The binder covered a patch of a HicA family toxin from Maricaulaceae, part of a type II toxin-antitoxin system. This surface comprised the end of a helix and the loop after it, a neighbouring loop bearing an aspartate, and the residues near the C terminus.

Target sequence: MNGKDFIRRLRAYAKANGLDLAISPERGKGGHQLVRLDNRPTTVKSGEIGKGLLAKMLRDLAVPKEKF

Starting antibody Fv: VH: EVQLVQSGAEVKKPGESLKISCKGSGYSFTSYRIGWVRQMPGKGLEWMGIIFPGNSNTRYSPSFQGQVTISADKSITTAYLQWSSLKASDTAMYYCARAGRIEGVAVTDLWGQGTLVTVSS VL: DIVMTQTPLSSPVTLGQPASISCRSSQSFQSRLGKFLISWLQQRPGQPPRLLIYEASRRFSGVPDRFSGSGAGTDFTLKISRVEAEDVGVYYCMQLYGLTQTFGGGTKVEIK

Backbone model:
């Protein structure tokens, strides 16, 4: 999945699980976004997200992989 | 001990301002949201809104948008509910409650003792 | 708007007998894994609410096992297998969607 798909899925996850999602541009870098899920941050790039990076991003956000 | 302790009961007149407080202790205050709930005399529970103290992000119920202000001061682990001009219809019990995560799900797991607000001529 | 309708409004119960409380949501909301963000709260006389059940069926820590939750879709039930004197109070269902919370109208449980 790419960064846009990840954010769309994360937004659906946050709504379905009653979590606060905040999204902002990362400072000084186009195409990257800082996301905070109940104040837990991760950086989302615009391009393809590999399985290893996806796993790290979900750990950063405390999202159980099997529930995403 | 993990707790939410609210400010004491208030007796006010219509048109007066009021700010009531909810102090969290025994836990990481910025890791949880604080919601406010109204209970009118003899009635059920009504969600008023929520704040995430870590970033001050707020959301209000449409019924309460513009009627109250929700705020927090994380340096003293305290959330606030505030009216600029009270009405008699604001007479109610007001609860704060926190929500955090259990297995990736938001759960409201702790409630304050309540603050009774009485507004009468 | 989401409406949560509880039945019955009042449930007088003989001590030691079961009680059953229903909650119907005007809309069905569930997680990607089919989980429902339905909670049950107890409010004893003169006390704040406390959490009993979350995710429709999961007991919160310290809640006696005589309390159980079930349901799916729009219909949810709280059961008390053997009502004790300390169970007197008002019970609320609550649904979360996004950051918005909606409460049912409440069900009073009392000993007859």
């Amino acid at each position: 999945m790419n960064g846009k798909d990840f954010i769309r899925r994360l937004r659906a996850y946050a709504k379905a699980n009653g979590l606060d999602l905040a999204i902002s541009p990362e400072r000084g870098k186009g195409g990257h976004q800082l996301v905070r899920l109940d104040n837990r941050p991760t950086t989302v790039k615009s391009g393809e997200i590999g399985k290893g990076l996806l796993a790290k991003m979900l750990r950063d956000l405390a999202v159980p992989k099997e529930k995403f | 001990e993990v707790q939410l302790v609210q400010s004491g009961a208030e007796v006010k007149k219509p048109g007066e301002s009021l700010k009531i407080s909810c102090k969290g202790s025994g836990y990481s205050f910025t890791s949880y949201r604080i919601g406010w709930v109204r209970q009118m005399p003899g009635k059920g529970l009504e969600w008023m809104g929520i704040i995430f103290p870590g970033n001050s992000n707020t959301r209000y119920s449409p019924s309460f948008q513009g009627q109250v202000t929700i705020s927090a001061d994380k340096s003293i682990t305290t959330a606030y509910l505030q009216w600029s001009s009270l009405k008699a219809s604001d007479t109610a019990m007001y609860y704060c409650a926190r929500a955090g995560r259990i297995e990736g799900v938001a759960v409201t797991d702790l409630w304050g003792q309540g603050t009774l607000v009485t507004v009468s001529s | 708007d989401i409406v949560m309708t509880q039945t019955p409004l009042s449930s007088p119960v003989t001590l030691g007998q079961p009680a059953s409380i229903s909650c119907r949501s005007s809309q069905s909301f569930q997680s990607r894994l089919g989980k429902f963000l339905i909670s049950w709260l107890q409010q004893r006389p003169g006390q704040p609410p406390r959490l009993l059940i979350y995710e429709a069926s999961r007991r919160f820590s310290g809640v006696p096992d005589r309390f159980s939750g079930s349901g799916a879709g729009t219909d949810f039930t709280l059961k008390i297998s053997r009502v004790e004197a300390e169970d007197v109070g008002v019970y609320y269902c609550m649904q979360l969607y996004g950051l918005t919370q909606t409460f049912g109208g409440g069900t009073k449980v009392e000993i007859k």

Every structure and outcome described here came from computational prediction, and none was measured in a laboratory. Residues were numbered sequentially along each chain, with binder positions marked VH or VL.

## Design 1: VH Arg101

The first mutation put leucine in place of Arg101 in VH CDR-H3. The arginine had rested against target Leu19 and Leu37 and hydrogen-bonded to the backbone of Leu37, Leu61 and Ala62, close to the target's positively charged Arg40.

This design was a far better predicted binder and became the current lead. The antibody shifted, with the leucine lying against target Asn17 and Leu19. VH Gly104 gained a backbone hydrogen bond to target Asn17 and VH Val105 met target Lys67, while some packing against target Gly18 and Phe68 was lost. Relief of charge repulsion and a reseated loop probably outweighed the arginine's hydrogen bonds.

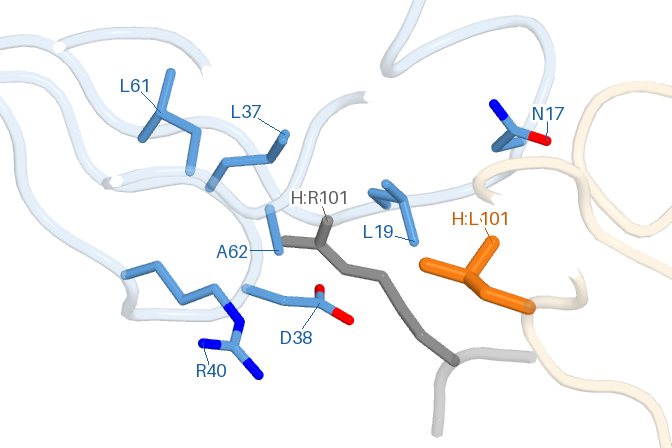
Leucine (orange) in place of VH Arg101 (gray), with target residues in blue, including Asn17, Leu19, Leu37 and Arg40. In every panel, a dashed line is a polar contact in that particular model; only those that persist from model to model count as bonds in the text.

## Design 2: VL Arg32

Aspartate was tried in place of Arg32 in VL CDR-L1, where the arginine sat near the like charge of target Arg9.

The design scored far below the current lead. The aspartate found no stable partner, VL Leu33 lost target Lys67, and VH Leu101 and Gly104 lost target Asn17. Although the charges now looked complementary, aspartate may have been too short to reach Arg9 or to support the surrounding loop.

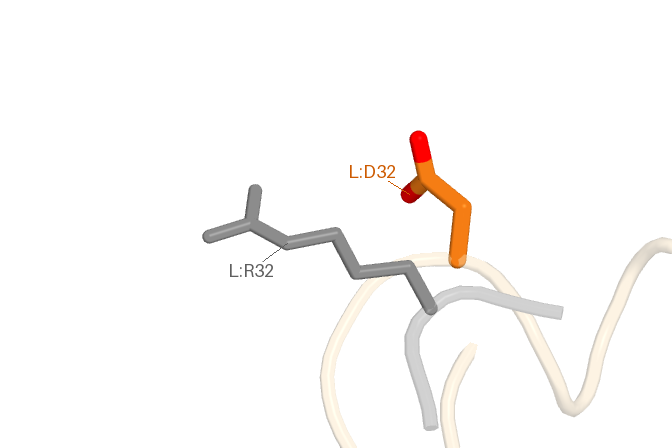
Aspartate in place of VL Arg32, with the old binder laid onto the new pose and no target residue near enough to draw.

## Design 3: VL Leu99

This design carried asparagine in place of Leu99 in VL CDR-L3. In the current lead, the leucine lay against target Gly18.

The predicted effect was positive, and the design became the current lead, retaining VH Leu101. Asparagine preserved the packing on Gly18 and added a hydrogen bond to its backbone. Glycine leaves its main chain accessible, so a small amide probably suited this spot better than a hydrocarbon did.

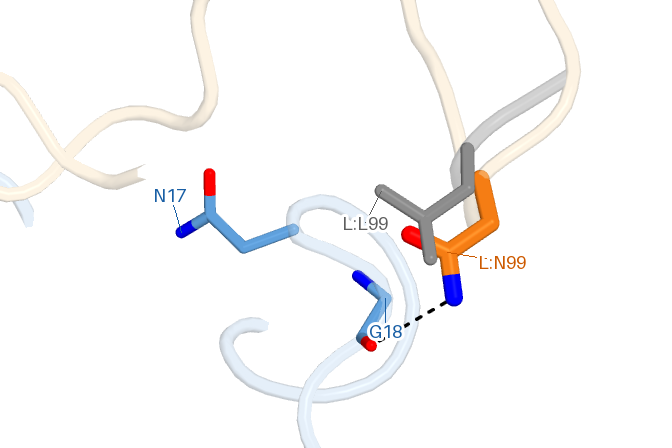
Asparagine in place of VL Leu99, beside target Asn17 and Gly18.

## Design 4: VL Tyr97

Phenylalanine in place of Tyr97 removed the hydroxyl from a VL CDR-L3 ring that touched target Ala16.

The result was a much poorer predicted binder than the current lead, and it could not be placed reliably on the target. The hydroxyl may have helped to organize the binder's loops, but the contact with Ala16 did not explain so large a loss.

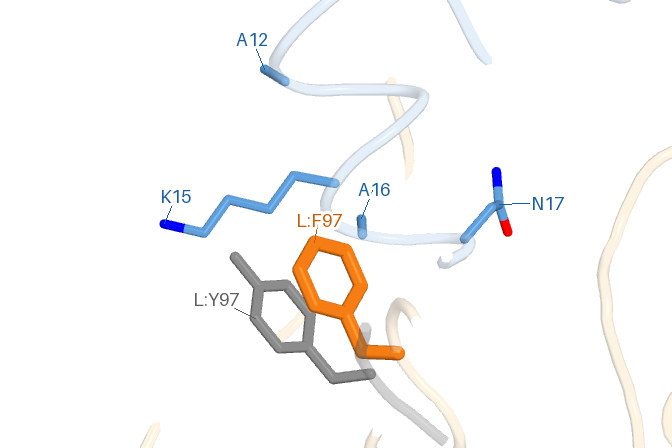
Phenylalanine in place of VL Tyr97, laid onto the earlier pose near target Ala12, Lys15, Ala16 and Asn17.

## Design 5: VH Gly104

Next came leucine in place of Gly104 in VH CDR-H3. The glycine's backbone had hydrogen-bonded to target Tyr13 and Asn17.

The predicted effect was strongly negative, and the binding orientation became uncertain. Glycine permits close approach and backbone angles that other residues disfavor, and the loop probably needed one or both.

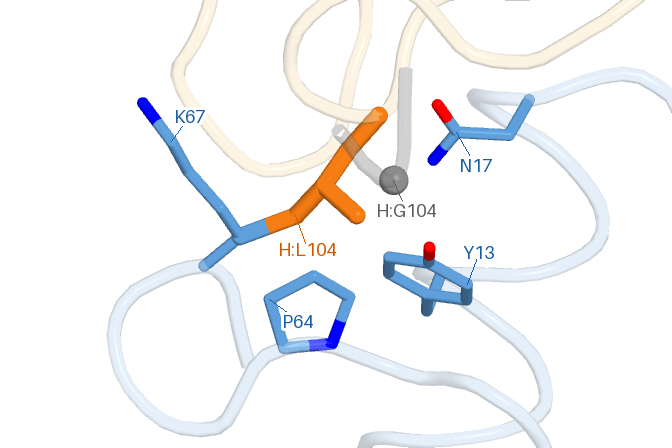
Leucine in place of VH Gly104, with target Tyr13, Asn17, Pro64 and Lys67.

## Design 6: VH Arg33

Leucine was introduced in place of Arg33 in VH CDR-H1. The arginine had formed salt bridges with target Asp20 and Asp38 and a hydrogen bond to the backbone of Gly18.

This variant scored far below the current lead, with no dependable model of the complex. Leucine offers neither charge nor side-chain hydrogen bonds, so it presumably left this acidic, polar patch unsatisfied.

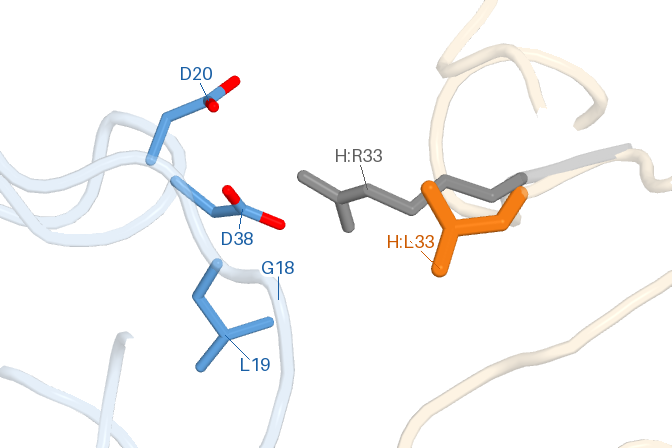
Leucine in place of VH Arg33, laid onto the earlier pose near target Gly18, Asp20 and Asp38.

## Design 7: VH Asn57

Histidine in place of Asn57 altered a VH CDR-H2 residue that hydrogen-bonded to target Asp20.

The design scored about level with the current lead, which was kept. Histidine only grazed Asp20. The original bond therefore seemed to contribute little, perhaps because VH Arg33 and Asn55 also engaged that aspartate in the lead.

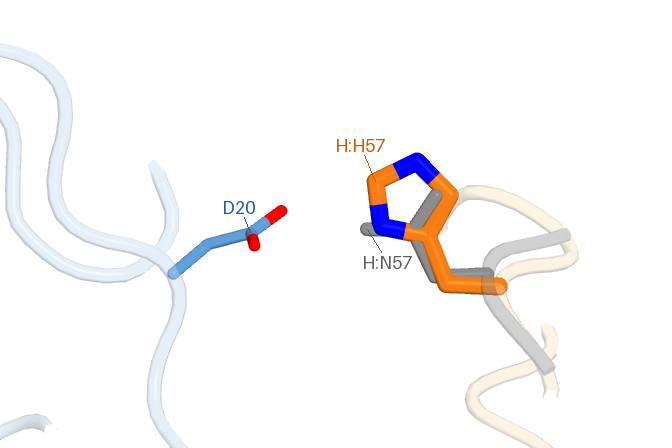
Histidine in place of VH Asn57, near target Asp20.

## Design 8: VH Gly104

Tryptophan in place of VH Gly104 brought a large ring system to the position whose backbone bonded to target Tyr13 and Asn17.

It was a far poorer predicted binder than the current lead. No clear binding mode emerged. Any packing the indole could offer apparently failed to make up for the loss of glycine's compactness or flexibility.

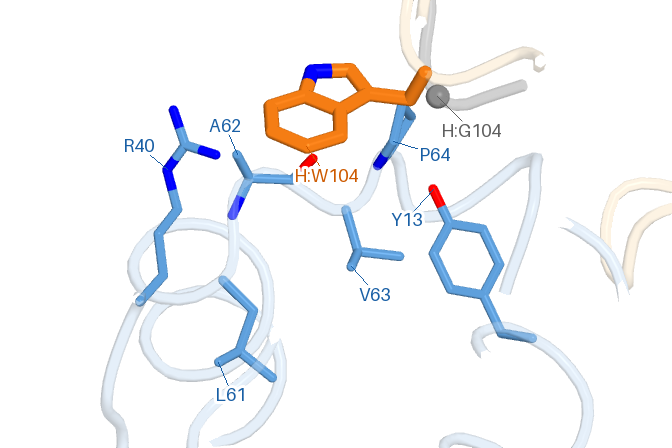
Tryptophan in place of VH Gly104, laid onto the earlier pose near target Tyr13, Arg40 and Leu61 to Pro64.

## Design 9: VH Phe52

Tyrosine in place of Phe52 added a hydroxyl to a VH CDR-H2 ring that leaned on target Asp38.

The predicted effect was large and negative, leaving the antibody's position in doubt. The hydroxyl might have crowded the region where VH Arg33 met the target's aspartates, although no reliable contacts were available to show this.

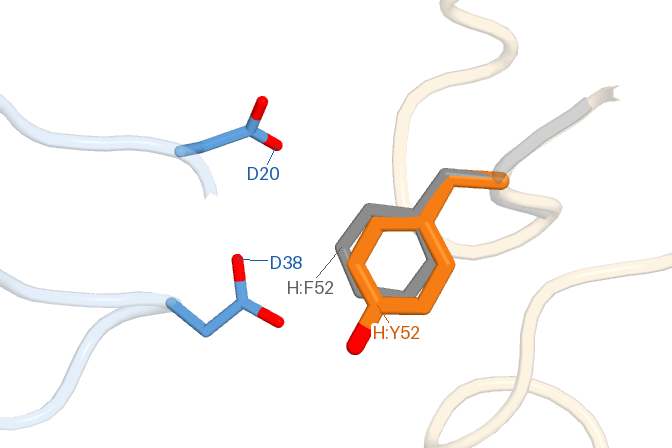
Tyrosine in place of VH Phe52, laid onto the earlier pose beside target Asp20 and Asp38.

## Design 10: VL Gly98

This mutation put proline in place of Gly98 in VL CDR-L3. The glycine had made main-chain hydrogen bonds with the backbone of target Lys15 and Ala16, at the helix end.

The design scored far below the current lead. The antibody moved, and proline lay against target Asn17 and Gly18. New hydrogen bonds joined VH Thr30 and Ser31 to target Asn39 and Arg40, respectively, but VH Arg33 lost target Asp20 and VH Gly104 lost target Tyr13. Proline has a constrained backbone and no amide hydrogen, which probably prevented the original pairing with the helix.

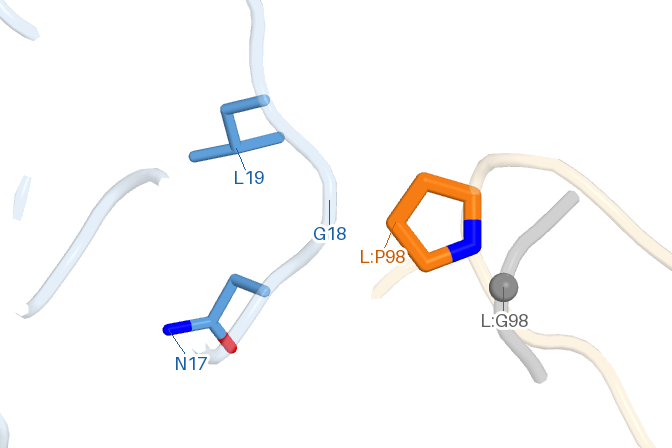
Proline in place of VL Gly98, near target Asn17, Gly18 and Leu19, with the old binder laid onto the new pose.

## Design 11: VH Arg33

Lysine in place of VH Arg33 kept a positive charge where arginine had engaged target Asp20, Asp38 and the Gly18 backbone.

This was a much poorer predicted binder than the current lead. The salt bridges survived, but the bond to Gly18 disappeared, the pose changed, and VH Leu101, Gly104 and Ala106 lost contacts with target Asn17. Charge alone appeared insufficient: arginine's broad guanidinium group probably aligned the interface by reaching the acids and the backbone together.

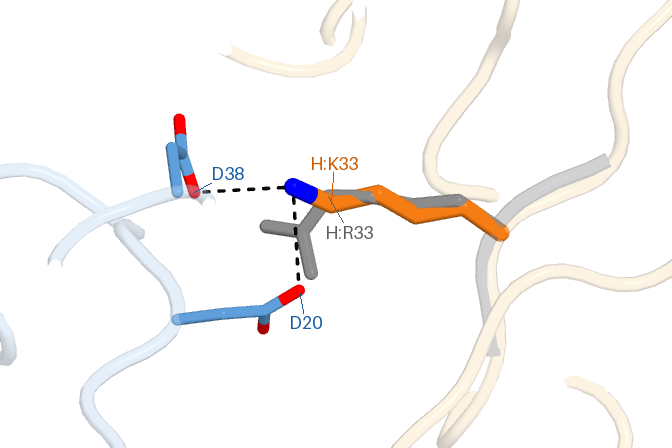
Lysine in place of VH Arg33, near target Asp20 and Asp38, with the old binder laid onto the new pose.

## Design 12: VL Arg32

Aspartate in place of VL Arg32 was now tested alongside VL Asn99. In this lead, the arginine packed against target Arg9 despite their like charges.

The predicted effect was again strongly negative. Aspartate made no lasting contact, and VL Leu33 parted from target Lys67. Arginines can stack against each other, so the long side chain's packing and support of the loop may have outweighed the repulsion.

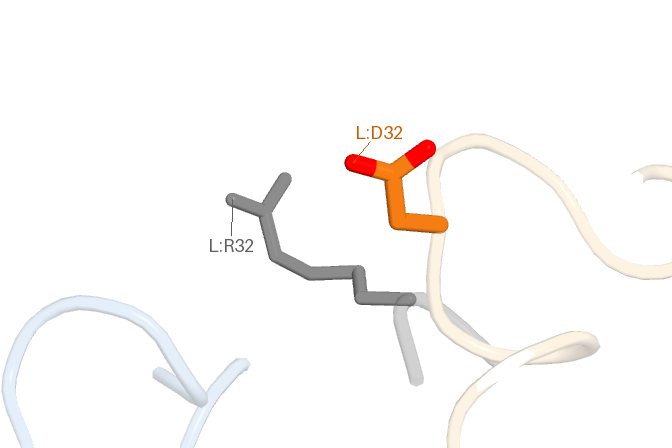
Aspartate in place of VL Arg32, with the old binder laid onto the new pose and no target residue within drawing range.

## Design 13: VH Ala106

Tyrosine was tried in place of Ala106 in VH CDR-H3. The alanine had touched target Asn17 and hydrogen-bonded to it through its own backbone.

The variant scored far below the current lead, and its placement was unresolved. A methyl group probably fitted against Asn17 where an aromatic ring could not.

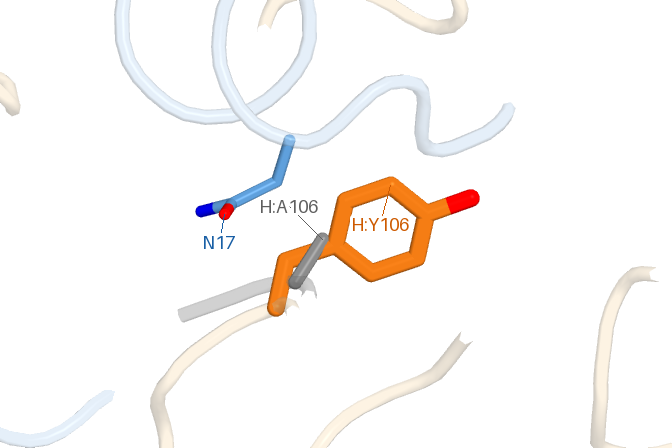
Tyrosine in place of VH Ala106, laid onto the earlier pose beside target Asn17.

## Design 14: VH Gly104

Phenylalanine in place of VH Gly104 set a nonpolar ring at the site of the backbone bonds to target Tyr13 and Asn17.

A far poorer predicted binder resulted, without a trustworthy pose. As with leucine and tryptophan, the side chain probably interfered with the loop's shape or approach.

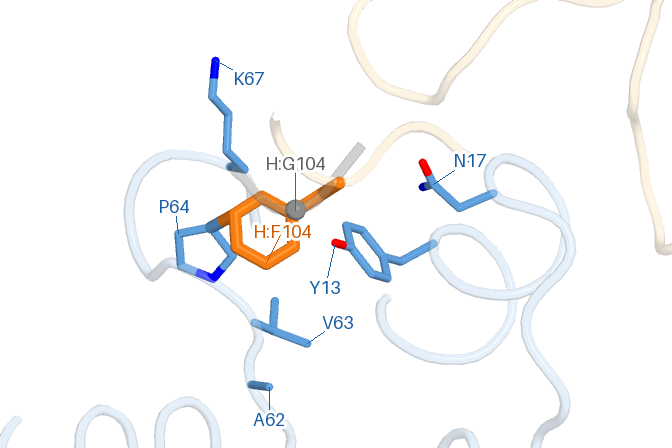
Phenylalanine in place of VH Gly104, with target Tyr13, Asn17, Ala62 to Pro64, and Lys67.

## Design 15: VH Gly104

Serine in place of VH Gly104 offered a small, polar side chain where glycine had bonded to target Tyr13 and Asn17.

This design also scored far below the current lead and gave no convincing complex. Since even serine was not tolerated, the position seemed to require glycine's backbone freedom or the complete absence of a side chain.

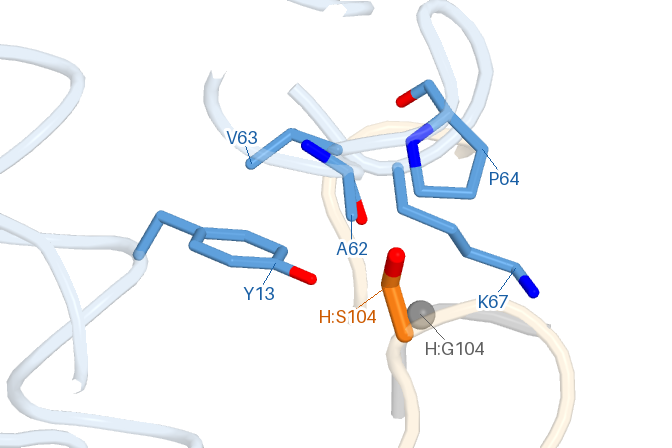
Serine in place of VH Gly104, laid onto the earlier pose near target Tyr13, Ala62 to Pro64, and Lys67.

## Design 16: VL Ser31

Arginine in place of Ser31 lengthened a VL CDR-L1 residue that had lightly brushed target Ala16.

The predicted effect was negative. Arginine settled on no target residue. Its charge may have been unwelcome near target Lys15, but the contacts gave no clear cause.

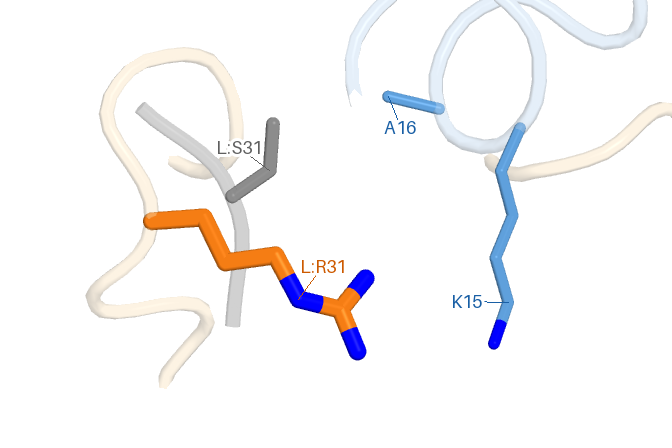
Arginine in place of VL Ser31, near target Lys15 and Ala16.

## Design 17: VH Asn57

Lysine in place of VH Asn57 put a positive charge where the amide had hydrogen-bonded to target Asp20.

The predicted effect was roughly neutral, and the mutation was not carried forward. Lysine formed a salt bridge with Asp20, while VH Arg33 and Asn55 lost their bonds to it. The new interaction apparently just replaced existing ones.

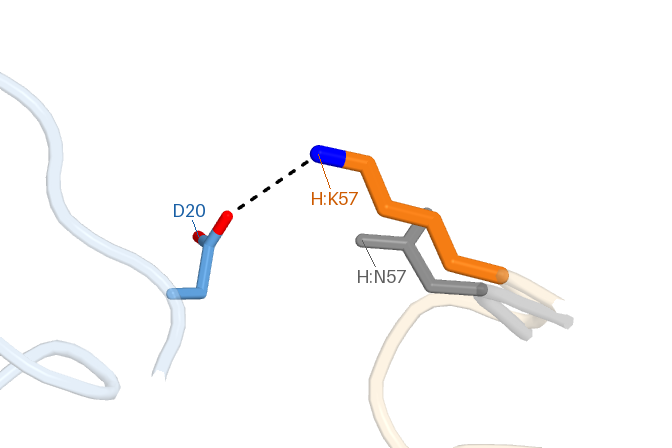
Lysine in place of VH Asn57, beside target Asp20.

## What the predictions favored

Design 3 was the best overall and a far better predicted binder than the start. It combined leucine in place of VH Arg101 with asparagine in place of VL Leu99, and its interface was modelled with confidence.

Final sequence: VH: EVQLVQSGAEVKKPGESLKISCKGSGYSFTSYRIGWVRQMPGKGLEWMGIIFPGNSNTRYSPSFQGQVTISADKSITTAYLQWSSLKASDTAMYYCARAGLIEGVAVTDLWGQGTLVTVSS VL: DIVMTQTPLSSPVTLGQPASISCRSSQSFQSRLGKFLISWLQQRPGQPPRLLIYEASRRFSGVPDRFSGSGAGTDFTLKISRVEAEDVGVYYCMQLYGNTQTFGGGTKVEIK

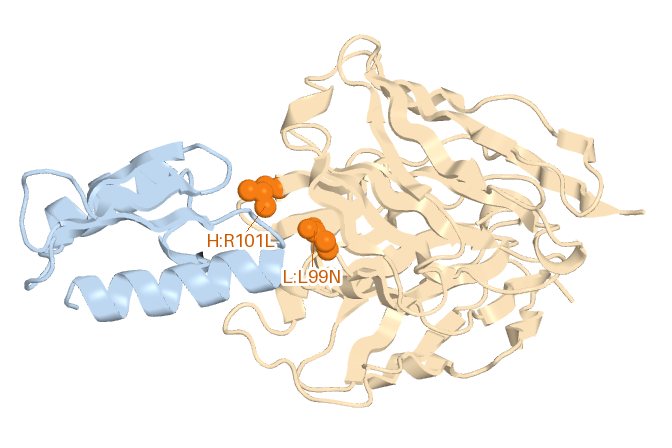
The final complex, with the target pale blue, the binder pale orange, and the mutated side chains VH Leu101 and VL Asn99 as orange spheres.

The predictions favored a binder that fitted closely around the target's helix end and the following loop, from Lys15 to Asp20. That meant arginine at VH 33 to join the target's aspartates to its Gly18 backbone, an uncharged leucine at VH 101 against target Asn17 and Leu19, and a hydrogen-bonding amide at VL 99. Glycine at VH 104 and VL 98, with alanine at VH 106, let the binder's backbone reach the target. Around them, phenylalanine at VH 52, tyrosine at VL 97 and arginine at VL 32 were each strongly preferred to the one alternative tried, whereas VH 57 tolerated histidine or lysine without gain.

The changes to avoid, by these predictions, were adding bulk or rigidity at the backbone contacts, exchanging phenylalanine and tyrosine at VH 52 or VL 97, and placing arginine at VH 101 or VL 31. Matching charge alone was not enough: neither lysine at VH 33 nor aspartate at VL 32 could stand in for arginine.